# Reading an antibody interface on a Staphylococcus aureus DUF1433 protein

The target, a DUF1433 domain-containing protein from Staphylococcus aureus: MLILGGIFLKMKYDEMKYYDEQKERIILFMKYNVKGFKEIQFEEQKENPMDGYSISGYINNDKKLSFTA

The starting antibody Fv: VH: EVQLQQSGAELVRPGALVKLSCKASGFTSTDYFIHWVKQRPEQGLEWIGRIHMKNGVAIYDPKFQGKASITADTSSNTAYLQLSSLTSEDTAVYYCARSDNGRFTFGMDYWGQGTSVTVSS VL: DIQMTQSPASLSVSVGETVTITCRASENIFDFLAWYQQKQGKSPQLLVYAADRLADGVPSRFSGSGSGTQYSLKINSLQSEDFGNYYCQHTRLSSPWTFGGGTKLEIK

The site combines a helical face, from Lys12 to Tyr32, with a short strand, Ile40 to Phe42, and its flanking loops. Antibody residues are marked HC (heavy chain) or LC (light chain) and numbered sequentially along each chain; unmarked residues are the target's.

Every structure and change in binding here is computed, not measured. Each trial mutates the reference, the best design so far.

## HC Asp31Asn, HC Gly102Met, LC Phe32Gly, LC Ser94Gly

HC Asp31 lies against like-charged Glu44, and HC Gly102 hydrogen-bonds through its backbone to Gln41 and Phe42. LC Phe32 covers Glu24, Ile27 and Leu28, while LC Ser94 bonds to Glu24. Should we expect a gain in binding?

No, a loss is predicted. The complex cannot be modelled reliably, so the new contacts are unknown. Stripping a ring from a hydrophobic patch is one plausible cost.

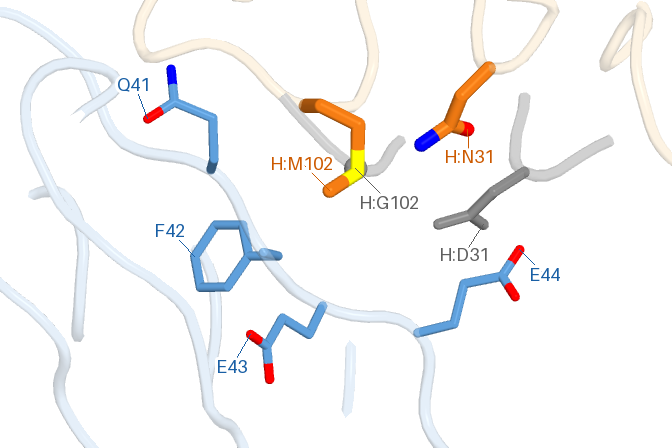
HC Gly102Met and HC Asp31Asn near Gln41 to Glu44, with old side chains gray, new ones orange and target residues blue. Here and below, any dashes link polar atoms that lie close in one sampled model; the description keeps to bonds found in a majority of the models.

## HC Asn101Ser, LC Arg92Asn, LC Leu93Phe

HC Asn101 hydrogen-bonds to Lys23, LC Arg92 forms a salt bridge with Glu24, and LC Leu93 touches Asp20 and Glu24. Do these mutations help, hurt or leave predicted binding alone?

They hurt badly. Again no dependable arrangement emerges, though neutral asparagine cannot replace arginine's charge beside Glu24.

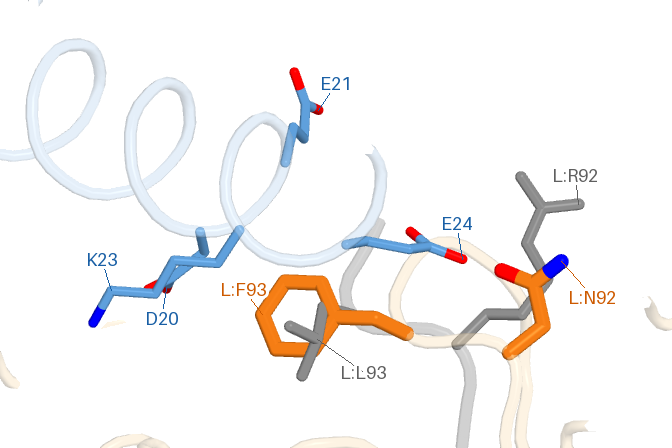
LC Leu93Phe and LC Arg92Asn near Asp20, Lys23 and Glu24.

## HC Lys54Arg, HC Asn55Tyr, HC Gly102Asn, HC Phe104Leu

HC Lys54 pairs with Glu44, and HC Asn55 bonds to Lys12. HC Gly102 holds the strand through its backbone, and HC Phe104 rests on Glu39 and Ile40. Does this set raise predicted binding?

It does, and becomes the reference. HC Arg54 bonds to the Gln45 backbone. HC Tyr55 lies over Glu15 and Met16, adding hydrogen bonds to Glu15 and Gln45. HC Asn102 keeps the backbone pairing with Phe42 while reaching Lys23 and Glu44, and HC Leu104 meets Ile27. Tying helix, strand and loop together probably outweighs losses such as the HC Arg50 bridge to Asp20, but no mutation earns individual credit.

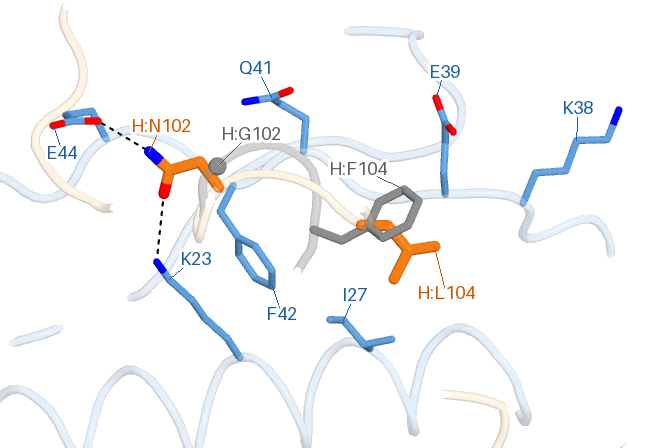
HC Gly102Asn and HC Phe104Leu near Lys23, Ile27, Phe42 and Glu44.

## HC Tyr55Trp, HC Asn102Tyr

HC Tyr55 bonds to Glu15 and Gln45, and HC Asn102 to Lys23 and Glu44. Is the prediction gain, loss or neutral?

Loss. HC Trp55 spreads toward Glu47, Asn48 and Pro49, while HC Tyr102 retains only the backbone pairing with Phe42. Extra aromatic surface apparently cannot repay the missing side-chain hydrogen bonds.

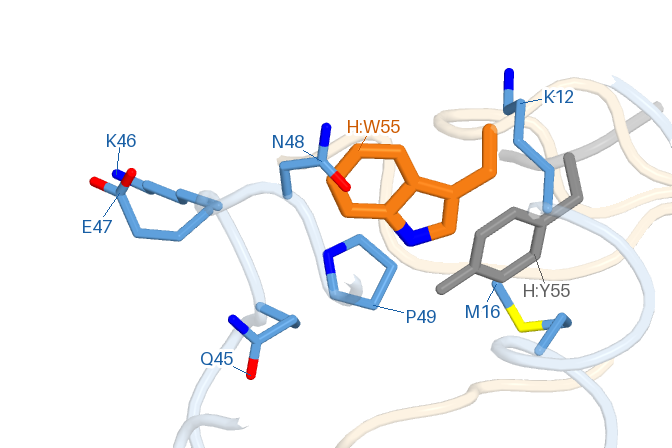
HC Tyr55Trp near Met16, Gln45 and Pro49.

## HC Thr30Ser, HC Tyr55Trp, HC Leu104Lys, LC Tyr49Leu

HC Thr30 bonds to Glu44 and LC Tyr49 to Glu39. HC Tyr55 spans Met16 and Gln45, and HC Leu104 touches Ile27. Should this variant be expected to gain binding?

No, it is predicted to lose, and its placement is too uncertain to read. Putting a charge beside hydrophobic Ile27 may contribute.

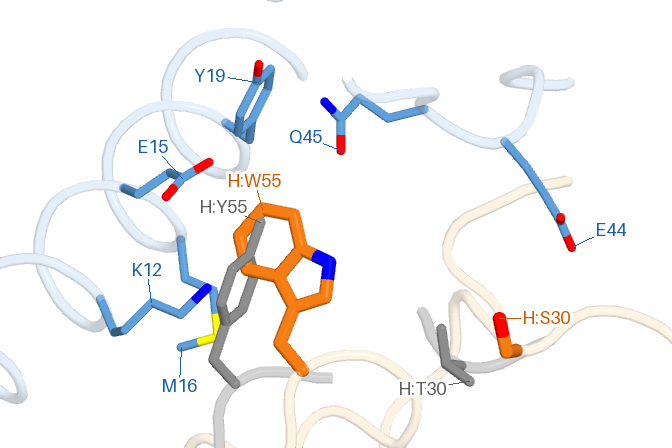
HC Tyr55Trp and HC Thr30Ser near Glu15, Met16 and Glu44.

## HC Phe33Tyr, HC His52Asn, HC Arg54Leu, LC Phe32Gly

HC Phe33 grazes Asp20, HC His52 touches Met16, HC Arg54 holds Gln45, and LC Phe32 covers Ile27 and Leu28. How does the prediction rate these mutations?

They hurt. HC Tyr33 gains a bond to Asp20 and HC Asn52 still meets Met16. However, leucine cannot make arginine's hydrogen bond and LC Gly32 leaves its patch, which probably costs more.

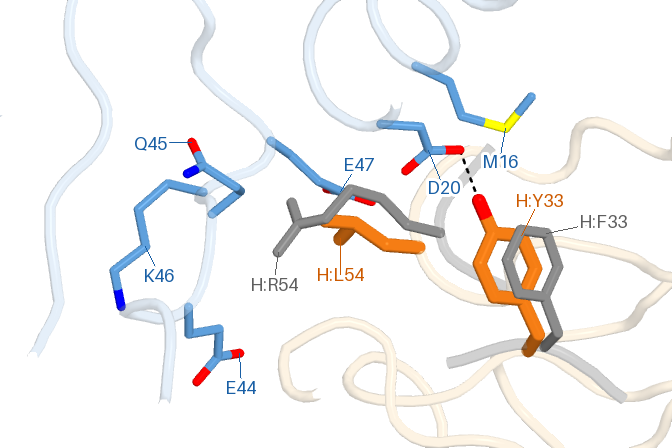
HC Arg54Leu and HC Phe33Tyr near Asp20 and Gln45.

## HC Ser29Asn, HC Arg54Asn, HC Tyr55Trp, HC Val57Met

HC Ser29 bonds to Glu44, HC Arg54 and HC Tyr55 both bond to Gln45, and HC Val57 sits against Tyr13 and Met16. Does modelled binding rise?

It doesn't; it falls. HC Met57 adds Lys12 and HC Trp55 reaches Pro49, but both asparagines merely brush the loop. The lost polar grip on Glu44 and Gln45 is a likely cause.

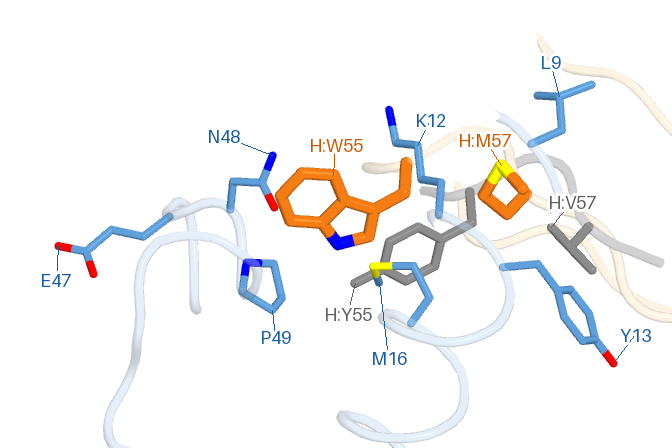
HC Tyr55Trp and HC Val57Met near Lys12, Tyr13, Met16 and Pro49.

## HC Ser29Asn, HC Thr30Arg, HC Tyr55Phe, HC Val57Met

HC Ser29 and HC Thr30 bond to Glu44, HC Tyr55 bonds to Glu15 and Gln45, and HC Val57 touches Tyr13 and Met16. Gain, loss or neutral?

A predicted loss. HC Asn29 and HC Arg30 disengage, and HC Phe55 keeps only a backbone bond to Lys12. HC Met57 again adds Lys12, seemingly too little to offset the missing hydroxyl groups.

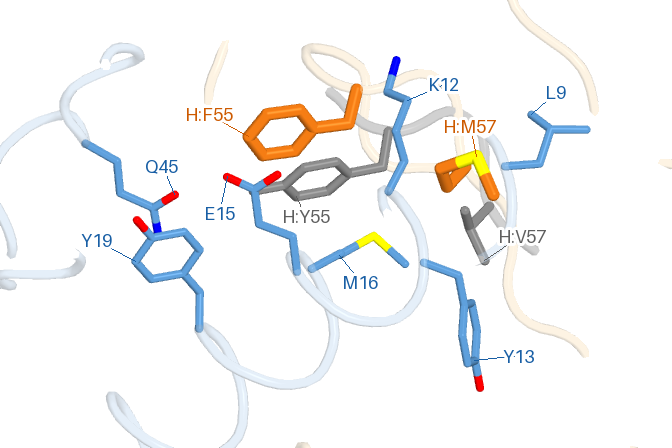
HC Tyr55Phe and HC Val57Met near Lys12, Glu15, Met16 and Gln45.

## HC Phe33Asn, HC Arg103Ser

HC Phe33 only skims Asp20, whereas HC Arg103 lies against Gln41 and hydrogen-bonds to it. Is this a predicted gain-of-binding variant?

Yes, and it becomes the reference. HC Asn33 makes no lasting contact, and HC Ser103 just brushes the strand. The contacts do not explain the gain well; smaller side chains may let neighbors settle, as HC Tyr55 now rests against Lys12 and LC Tyr49 against Glu39.

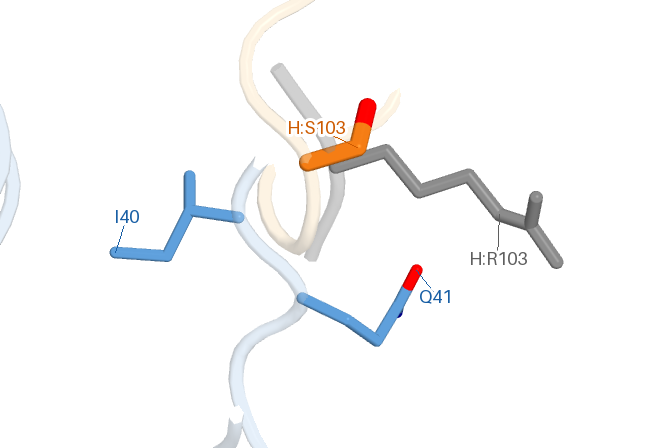
HC Arg103Ser beside Ile40 and Gln41.

## HC Leu104Phe, LC Asp31Glu, LC Phe32Lys, LC Tyr49Phe

HC Leu104 now nestles among Ile27, Phe37, Glu39 and Ile40. LC Asp31 pairs with Lys31, LC Phe32 covers Ile27 and Leu28, and LC Tyr49 bonds to Glu39. Do the mutations help, hurt or do neither?

They hurt predicted binding greatly. HC Phe104 and LC Glu31 preserve their contacts, so suspicion falls elsewhere: LC Lys32 touches only Glu24, and LC Phe49, lacking a hydroxyl, releases Glu39.

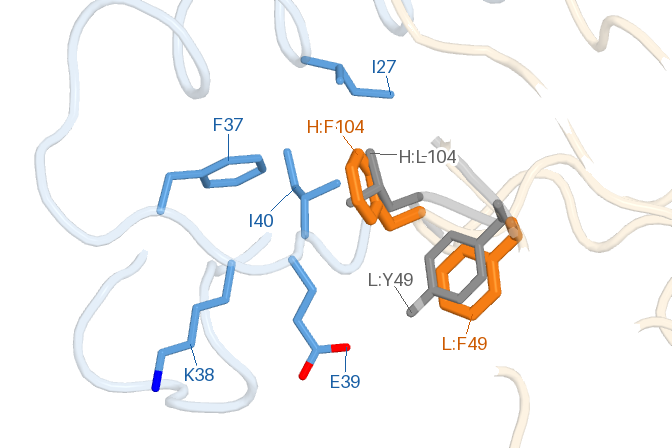
HC Leu104Phe and LC Tyr49Phe near Ile27, Phe37, Glu39 and Ile40.

## HC Ser29Arg, HC Phe106Ile, LC Phe32Ile, LC Ser94Asp

HC Ser29 bonds to Glu44, HC Phe106 and LC Phe32 share Ile27, and LC Ser94 grazes Lys17 and Glu24. Does computed binding go up?

No, it drops sharply. HC Arg29 gains a salt bridge to Glu44, but neither isoleucine reaches Ile27, and LC Asp94 sits near like-charged Glu24. Poorer packing and repulsion probably combine.

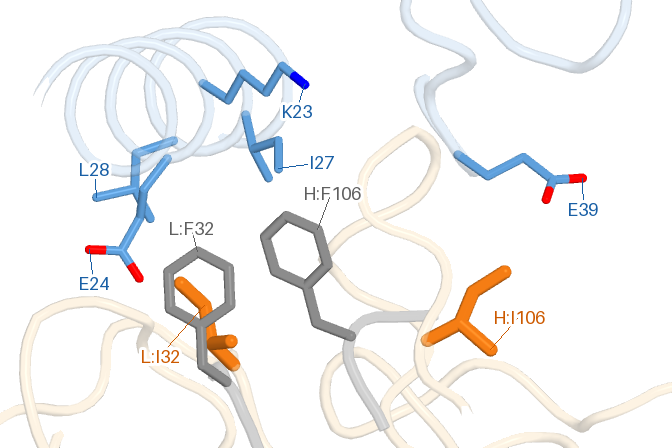
LC Phe32Ile and HC Phe106Ile near Glu24, Ile27 and Leu28.

## HC Tyr55Val, LC Phe32Ile

HC Tyr55 covers Lys12, Glu15 and Met16 and bonds to Gln45; LC Phe32 covers Glu24, Ile27 and Leu28. Which label fits: gain, loss or neutral?

A large predicted loss. HC Val55 makes only a backbone bond to Lys12, and LC Ile32 skims Glu24 and Leu28. Hydrophobicity alone seems insufficient without a ring's reach and breadth.

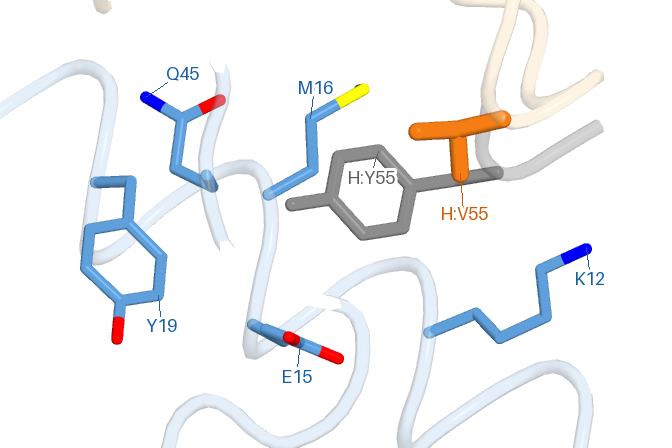
HC Tyr55Val near Lys12, Glu15, Met16 and Gln45.

## HC Val57Leu, LC Leu93Asn

HC Val57 touches Lys12, Tyr13 and Met16. LC Leu93 rests against Asp20 and bonds through its backbone to Glu24. Should we expect a gain?

No, predicted binding is far weaker. Both replacements keep the same partners, so local contacts offer no explanation. Elsewhere, HC Ser29 and HC Thr30 release Glu44, perhaps reflecting a shifted fit.

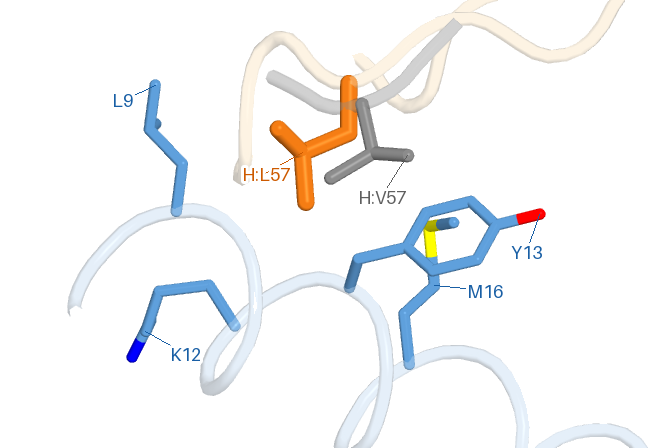
HC Val57Leu near Lys12, Tyr13 and Met16.

## HC Arg54Met, HC Leu104Val, LC Tyr49Asn, LC Leu93Thr

HC Arg54 bonds to the backbone of Gln45 and Lys46, and HC Leu104 sits between Ile27 and Ile40. LC Tyr49 holds Glu39, and LC Leu93 meets Asp20 and Glu24. Helpful, harmful or neutral?

Harmful, by prediction. LC Thr93 adds Glu21, but HC Met54 loses the backbone bonds, HC Val104 only grazes Ile27, and LC Asn49 releases Glu39. The last two are probably too short.

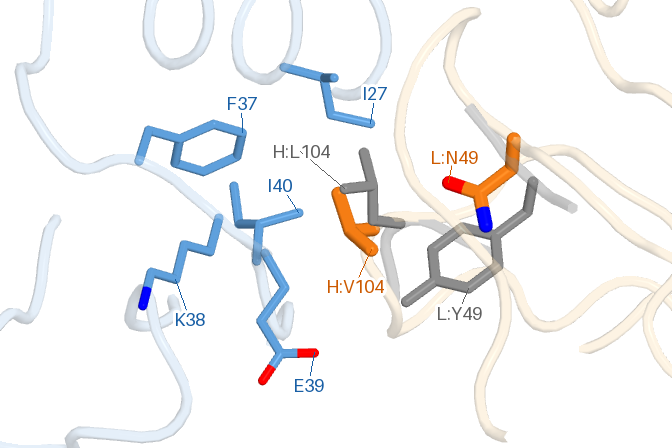
HC Leu104Val and LC Tyr49Asn near Ile27, Phe37, Glu39 and Ile40.

## HC Tyr55Arg, LC Ser94Tyr

HC Tyr55 links Lys12, Glu15 and Met16 with Gln45, while LC Ser94 lightly meets Lys17 and Glu24. Does this pair raise predicted binding?

It doesn't; it lowers it. HC Arg55 forms a salt bridge with Glu15 and touches Met16, and LC Tyr94 meets Lys17 and Glu21. An exposed charge pair may be worth less than tyrosine's link between helix and loop.

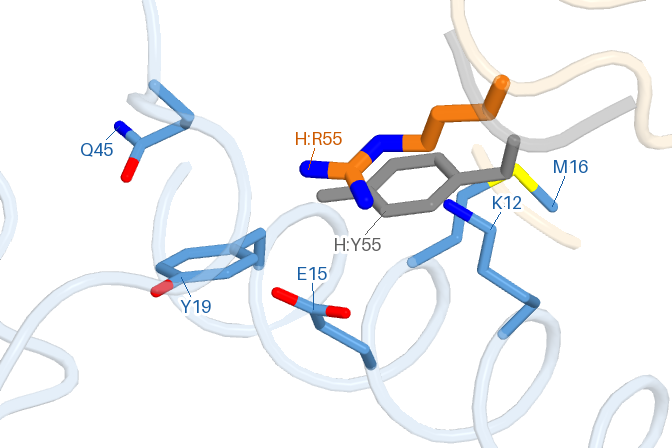
HC Tyr55Arg near Glu15, Met16 and Gln45.

## HC Arg54Lys, HC Tyr55Arg, HC Gly107Ala, LC Phe32Tyr

HC Arg54 and HC Tyr55 hold Gln45, HC Gly107 stays clear of the target, and LC Phe32 covers Glu24, Ile27 and Leu28. What is predicted: gain, loss or neutral?

A heavy loss. HC Lys54 turns to Glu44 and Glu47, HC Arg55 makes only glancing contacts, and HC Ala107 remains uninvolved. LC Tyr32 bonds to the Glu24 backbone but loses Leu28. Both regions seem to trade away a closer fit.

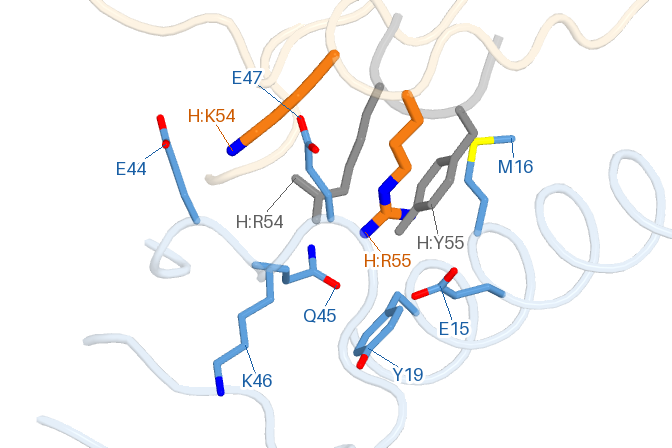
HC Tyr55Arg and HC Arg54Lys near Glu15, Glu44, Gln45 and Glu47.

## HC Leu104Phe, HC Phe106Tyr, LC Phe32Asp

All three original residues converge on Ile27. Should this variant count as a predicted gain?

No, it is a large loss. HC Phe104 keeps Ile27 but shifts toward Lys23 and Phe42. HC Tyr106 bonds to Glu39 and LC Asp32 pairs with Lys31, both abandoning Ile27. New polar contacts apparently cannot replace the hydrophobic cluster.

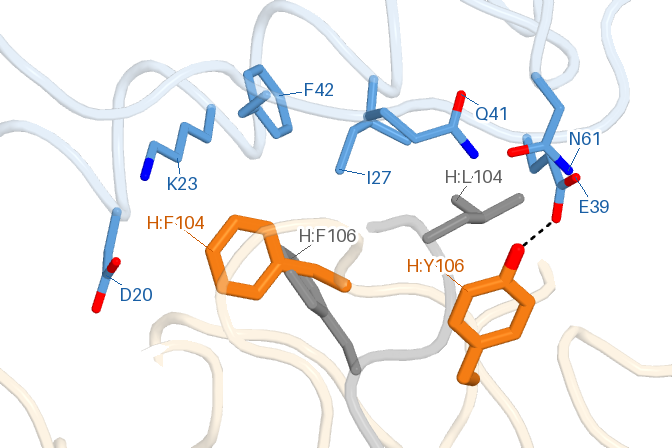
HC Leu104Phe and HC Phe106Tyr near Lys23, Ile27, Glu39 and Phe42.

## HC Met53Leu, HC Ser103Val, LC Asp31Ile

HC Met53 has no lasting target contact, HC Ser103 brushes the strand, and LC Asp31 forms a salt bridge with Lys31. Do these mutations help, hurt or change nothing?

They help predicted binding and are kept. HC Leu53 and HC Val103 contribute little direct contact. LC Ile31 lies against Leu28 and Lys31, while LC Asp52 takes over the salt bridge. Extending the hydrophobic cluster while keeping Lys31 paired is a plausible reason, though no trial isolates it.

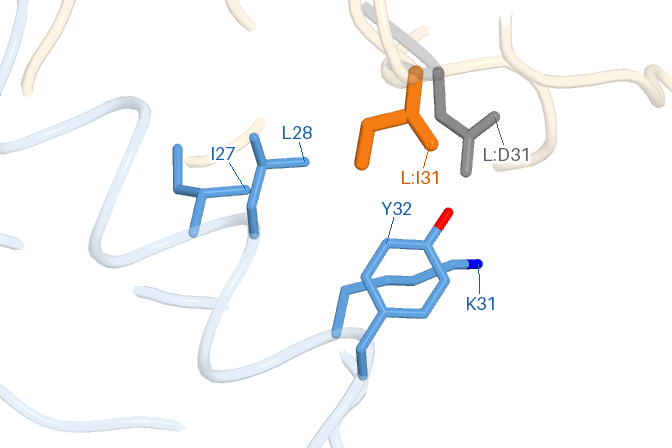
LC Asp31Ile near Ile27, Leu28, Lys31 and Tyr32.

## The resulting design and what the target favors

That last reference is the best overall: VH: EVQLQQSGAELVRPGALVKLSCKASGFTSTDYNIHWVKQRPEQGLEWIGRIHLRYGVAIYDPKFQGKASITADTSSNTAYLQLSSLTSEDTAVYYCARSDNNVLTFGMDYWGQGTSVTVSS VL: DIQMTQSPASLSVSVGETVTITCRASENIFIFLAWYQQKQGKSPQLLVYAADRLADGVPSRFSGSGSGTQYSLKINSLQSEDFGNYYCQHTRLSSPWTFGGGTKLEIK

It carries HC Phe33Asn, HC Met53Leu, HC Lys54Arg, HC Asn55Tyr, HC Gly102Asn, HC Arg103Val, HC Phe104Leu and LC Asp31Ile. Its predicted binding is far better than the start's, with moderate confidence in the modelled interface.

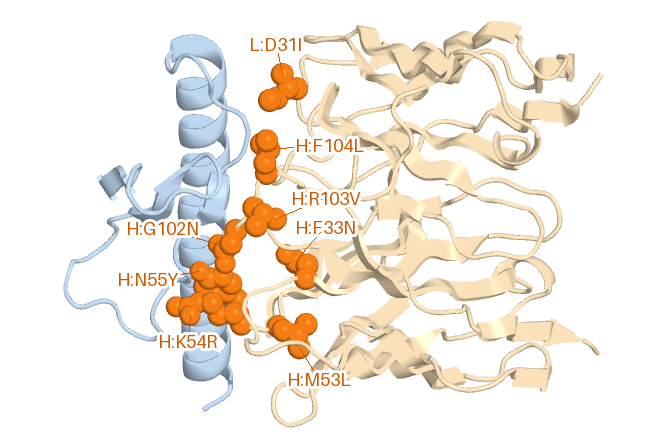
The whole final complex, with the target pale blue, the binder pale orange and side chains that differ from the start as orange spheres.

The predictions favor hydrophobic cover over Ile27 and Leu28, supplied by HC Leu104, HC Phe106, LC Phe30, LC Ile31 and LC Phe32. Around Met16 they favor tyrosine at HC 55, beside HC Val57. Every variant replacing LC Phe32 or HC Tyr55 fares worse, although always with other mutations present.

Along the strand and loops, they favor well-placed hydrogen bonds: HC Asn102 joining Lys23 to the Phe42 backbone, HC Arg54 reaching the backbone of Gln45 and Lys46, and the hydroxyls of HC Ser29 and LC Tyr49 meeting Glu44 and Glu39. LC Arg92 and LC Asp52 complement the charges of Glu24 and Lys31, while HC 33 and HC 103 can be small.

They disfavor shrinking or charging the side chains around Ile27, and possibly placing an acid beside Glu24. Above all, they disfavor buying a new salt bridge at the expense of close packing.